Mutating a nanobody against ribosomal protein uS8

The target, small ribosomal subunit protein uS8 from Blochmanniella pennsylvanica: MSMQDSIADMLTTIRNGQISKKEKVCTPSSAMKVAIVHVLVEEGFIQKYNIKDSIKPTLEVFLKYYQKRKPVIDIIKRISRPGLRIYKKRKELPQVMSGMGIIIISTSKGVITDNRARQLNVGGEIICYVS

The starting nanobody: EVQLVESGGGLVQPGRSLTLSCAASGFTVREYRMGWYRQAPGKQRELVAAIVVVITAFADSVKGRFTISRDNAKNSIYLQMNSLRPEDTALYYCAAVDDTGPDEFQYWGQGTQVTVSS

The site combines the target's positively charged Lys77 and Arg81 with a hydrophobic patch that includes Ile79, Ile86, Pro94 and Tyr129. The binder's CDR3 loop meets the charges, and its CDR2 loop covers the patch. Residues are numbered sequentially along each chain.

All structures and outcomes here are computed predictions about the interface, not measurements. Each round mutates the baseline, the best binder design so far.

1. What does Asp99Lys in CDR3 do? The modelled interface deteriorates sharply. Binder Asp99 forms salt bridges with target Lys77 and Arg81, whereas the lysine variant cannot be placed reliably. A positive charge is probably repelled where a negative one is attracted.

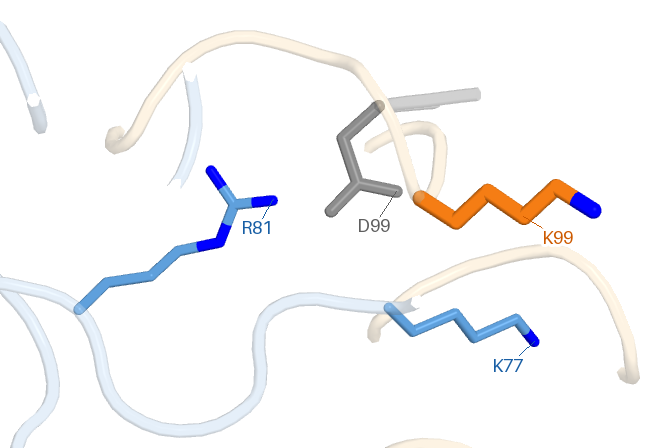
Asp99Lys near target Lys77 and Arg81, with the old side chain gray, the new one orange and target residues blue. Each close-up shows one of several predicted models, with close polar atoms joined by dashes; the description keeps to bonds found in a majority of the models.

2. How does Asp99Gln fare? It is predicted to diminish binding. No dependable binding arrangement emerges, but neutral glutamine cannot form aspartate's salt bridges, which suggests that polarity alone is insufficient here.

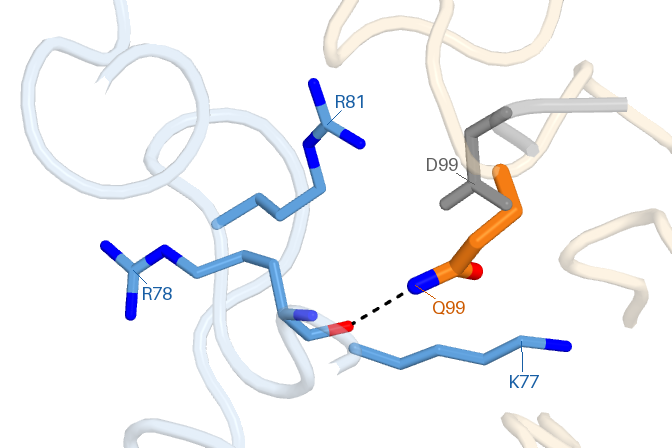
Asp99Gln with target Lys77, Arg78 and Arg81.

3. What follows from Ile55Leu in CDR2? The variant is predicted to bind more weakly, so the starting design remains the baseline. Binder Ile55 nestles among target Ile79, Ile86, Pro94, Ile103 and Ile126. Leucine branches farther from the backbone and may fit poorly, though the complex is too uncertain to show how.

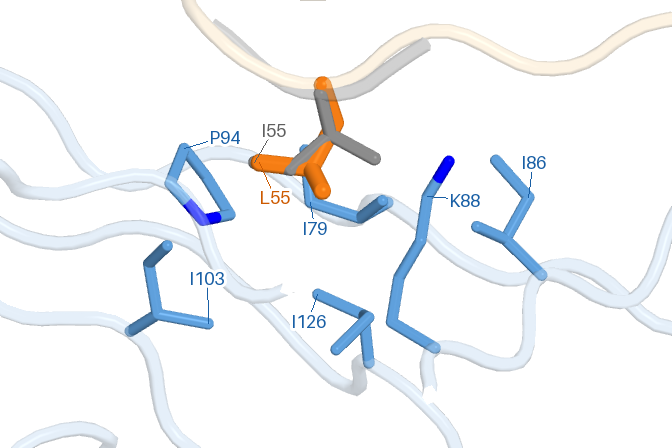
Ile55Leu amid target Ile79, Ile86, Pro94, Ile103 and Ile126.

4. What happens with Ile55Val and Pro102Ser together? The modelled interface improves, and both enter the baseline. Valine, branched near the backbone like isoleucine, retains target Ile79, Ile86 and Ile126, although CDR2 loses its packing against target Pro94. Binder position 102 makes no lasting contact before or after. Serine might relax CDR3, but neither mutation can be credited alone.

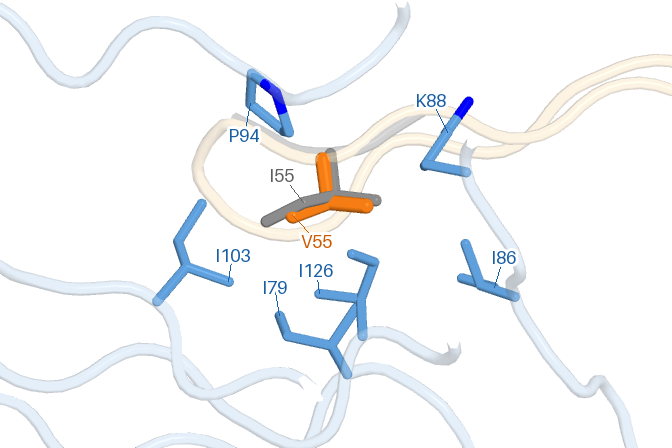
Ile55Val amid target Ile79, Ile86, Pro94 and Ile126.

5. How do Ala57Lys and Gly101Ala fare as a pair? They are predicted to be harmful and are dropped. Binder Lys57 keeps alanine's contact with target Ile86, adding Leu84 and a hydrogen bond to the Arg85 backbone. Target Arg81 is grazed by binder Ala101 and gains a bond to the binder's Asp99 backbone, but loses its salt bridge with binder Glu104, which may outweigh the gains.

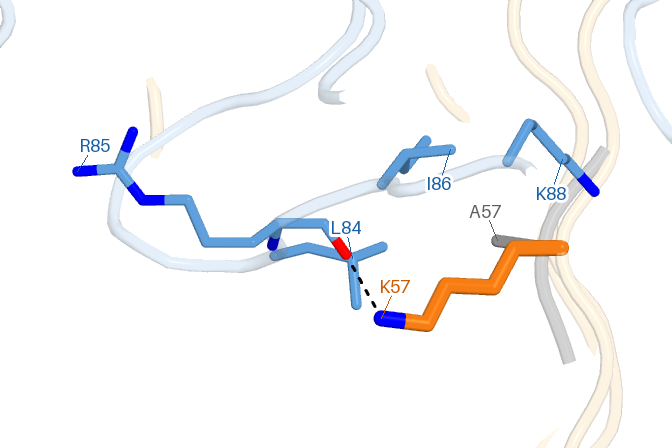
Ala57Lys beside target Leu84, Arg85 and Ile86.

6. What is the effect of Val97Gly? It is predicted to boost binding and is kept. The valine only brushes target Arg81, and glycine has no stable contact. However, the binder's Gly101 backbone now bonds to Arg81, while binder Glu104 rests against that arginine and bonds to the target's Gly83 backbone. Removing the side chain plausibly lets CDR3 settle closer.

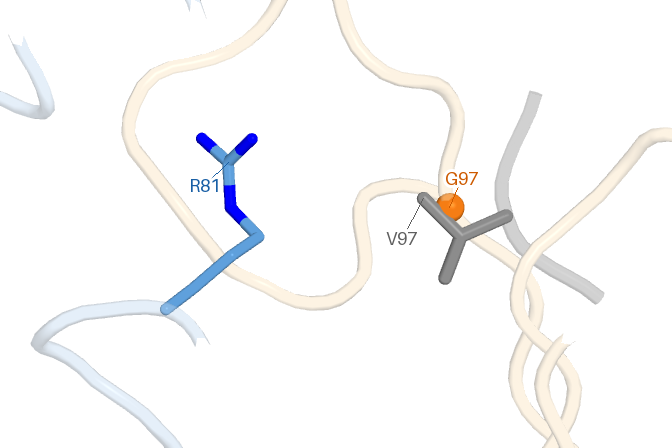
Val97Gly near target Arg81.

7. What does Thr100Ser do? It is predicted to be harmless but brings no gain, so the baseline stands. Neither residue holds a contact with the target, so the lost methyl group seems to matter little.

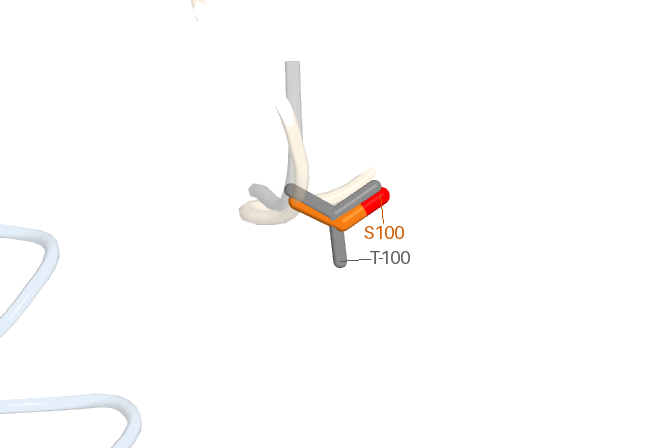
Thr100Ser, with no target residue close enough to draw.

8. What comes of Val54Met? This design is predicted to bind more tightly and becomes the baseline. Valine merely skims target Pro94, Val96 and Ile103, while methionine lies against Pro94 and Tyr129. Its longer hydrophobic side chain appears to reach the patch better, even though binder Glu104 lets go of target Gly83.

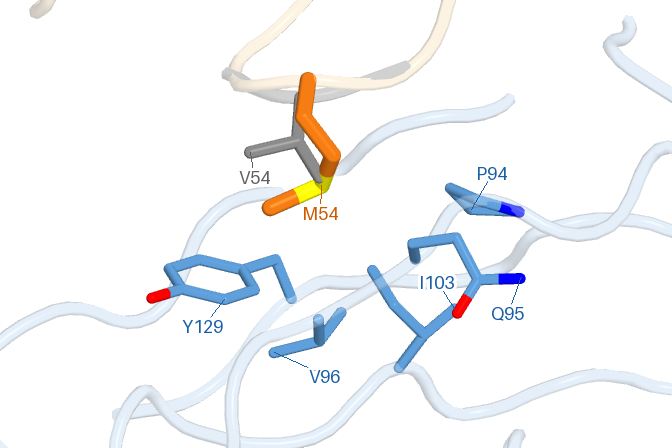
Val54Met with target Pro94, Val96, Ile103 and Tyr129.

9. How does Ala57Lys behave alone? Predicted binding is about the same, and alanine stays. Lysine again adds target Leu84 and the Arg85 backbone to the Ile86 contact, and binder Glu104 regains target Gly83. Extra contacts do not guarantee a better design.

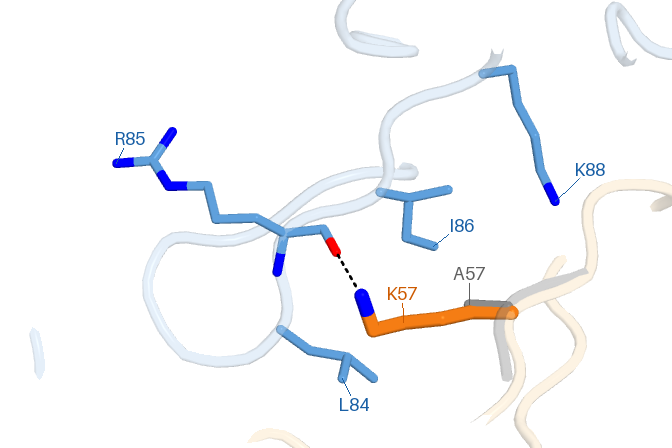
Ala57Lys with target Leu84, Arg85, Ile86 and Lys88.

10. What about Glu31Asp with Ala57Tyr? The modelled interface holds level, and neither is retained. Binder position 31 bonds to target Lys77 through its backbone, which either acid can do. Tyrosine trades alanine's contact with target Ile86 for one with Leu84, another hydrophobic residue.

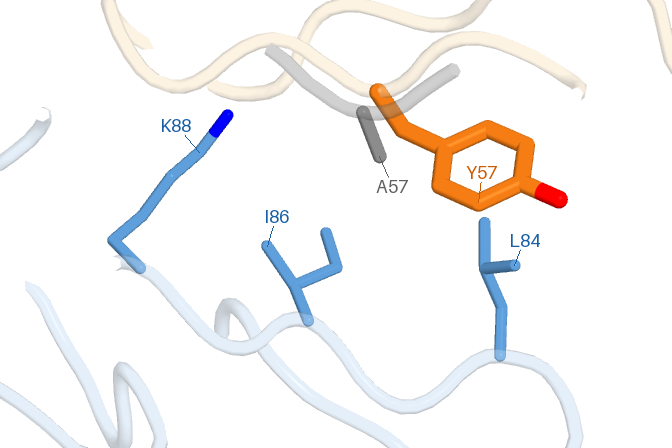
Ala57Tyr beside target Leu84, Ile86 and Lys88.

11. What results from Arg30Lys plus Thr100Ser? The pair is predicted to be helpful and is carried forward. Neither old residue engages the target consistently. Now binder Lys30 lightly meets target Lys77, and the binder's Ser100 backbone bonds to target Arg81. Serine alone makes no difference in round 7, but the baseline has since changed, so the credit remains unassigned.

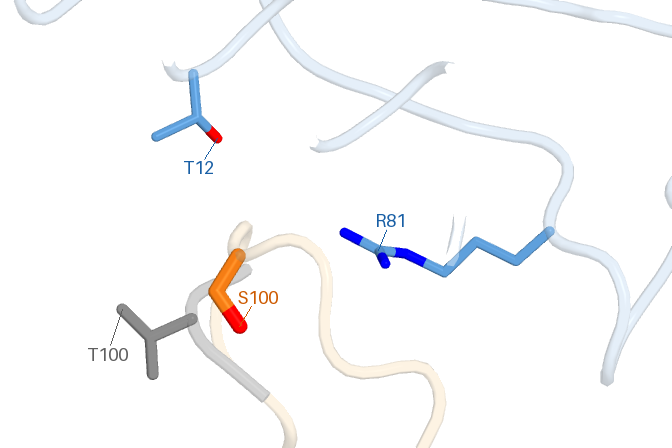
Thr100Ser near target Thr12 and Arg81.

12. How does the design respond to Val52Leu? It is predicted to bind far more weakly, so valine stays. Both side chains touch target Ile79. Binder Glu31 and Arg33 gain hydrogen bonds to target residues 77 to 79, but binder Val53 and Asp99 lose their packing against Lys77, and Asp99 loses its bond to the target's Arg78 backbone. The bulkier leucine probably shifts the loops.

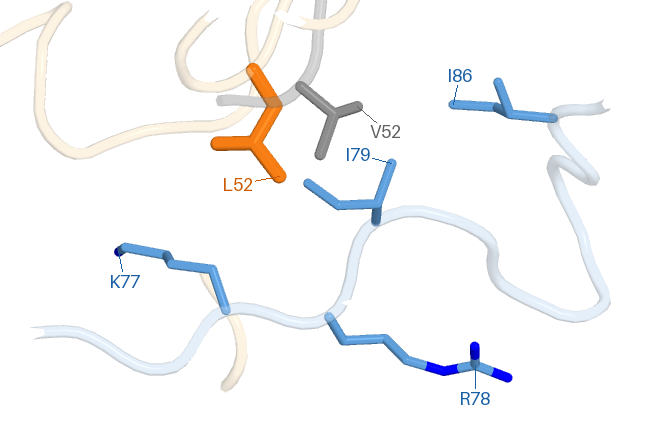
Val52Leu with target Lys77, Arg78, Ile79 and Ile86.

13. What does Gly101Ala do alone? Expected binding hardly changes, and glycine remains. The backbone-to-backbone bond with target Asp5 survives, and alanine adds contact with target Asp9. Both mutations from round 5 are thus neutral separately, although on later baselines.

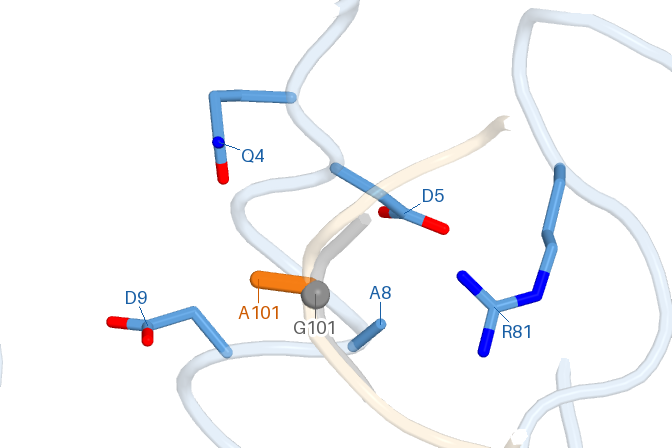
Gly101Ala near target Asp5, Ala8, Asp9 and Arg81.

14. What happens when Asp99Thr accompanies Glu104Lys? The modelled interface deteriorates, and both are discarded. Binder Asp99 by now forms salt bridges with target Arg15 and Arg81, whereas threonine offers only a backbone bond to Arg81. Binder Lys104 loses glutamate's contact with target Ser2. Losing the acid at 99 is a likely cause, given rounds 1 and 2, but the two effects are not separated.

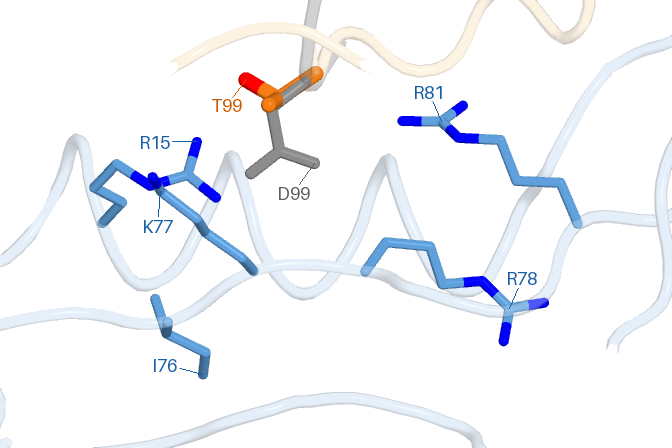
Asp99Thr among target Arg15, Lys77, Arg78 and Arg81.

15. How does Glu31Asp fare by itself? It is predicted to be neutral and is not adopted. Aspartate turns glutamate's glancing contact with target Lys77 into a salt bridge. The contacts do not explain why this brings no benefit.

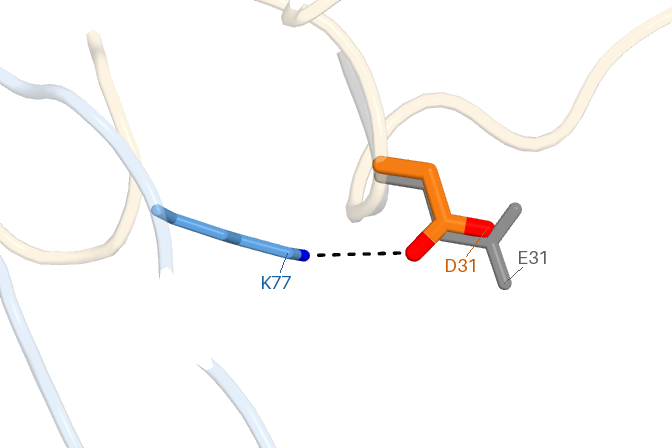
Glu31Asp beside target Lys77.

16. What is the effect of Met54Phe? The modelled interface is about as good as before, and methionine stays. Phenylalanine keeps target Pro94, Ile103 and Tyr129 and adds Val96, suggesting that either large hydrophobic residue reaches the patch adequately.

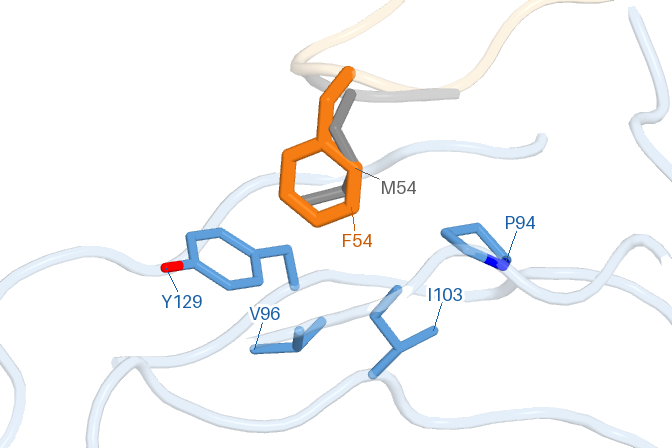
Met54Phe with target Pro94, Val96, Ile103 and Tyr129.

The best design comes from round 11 and carries Arg30Lys, Val54Met, Ile55Val, Val97Gly, Thr100Ser and Pro102Ser. Its interface is confidently modelled, and it is predicted to bind far more tightly than the starting nanobody.

Its sequence: EVQLVESGGGLVQPGRSLTLSCAASGFTVKEYRMGWYRQAPGKQRELVAAIVVMVTAFADSVKGRFTISRDNAKNSIYLQMNSLRPEDTALYYCAAGDDSGSDEFQYWGQGTQVTVSS

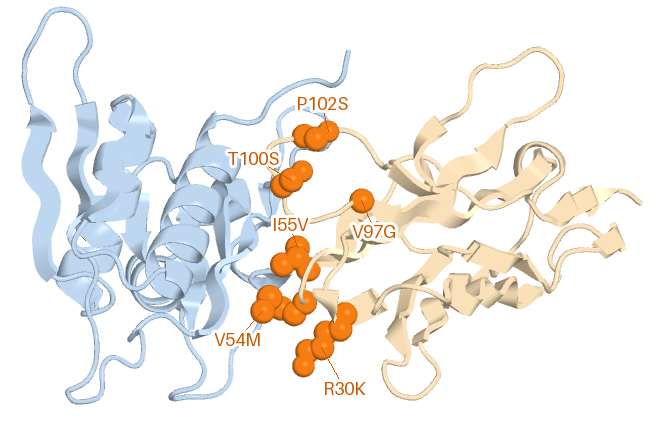
The final complex, with the target pale blue, the binder pale orange and side chains that differ from the start as orange spheres.

Against this target, the predictions favor aspartate at binder position 99, pairing with target Arg15 and Arg81. They also favor glycine at 97, in a CDR3 whose backbone at 100 to 103 hydrogen-bonds to target Met3, Asp5 and Arg81. In CDR2, they favor compact valines at 52 and 55 against target Ile79, and a larger hydrophobic residue, methionine or phenylalanine, at 54 against target Pro94 and Tyr129. Binder positions 31, 57 and 101 tolerate some variation without gain. The changes to avoid are a neutral or positive residue at 99, leucine at 52 or 55, and possibly Lys57 combined with Ala101.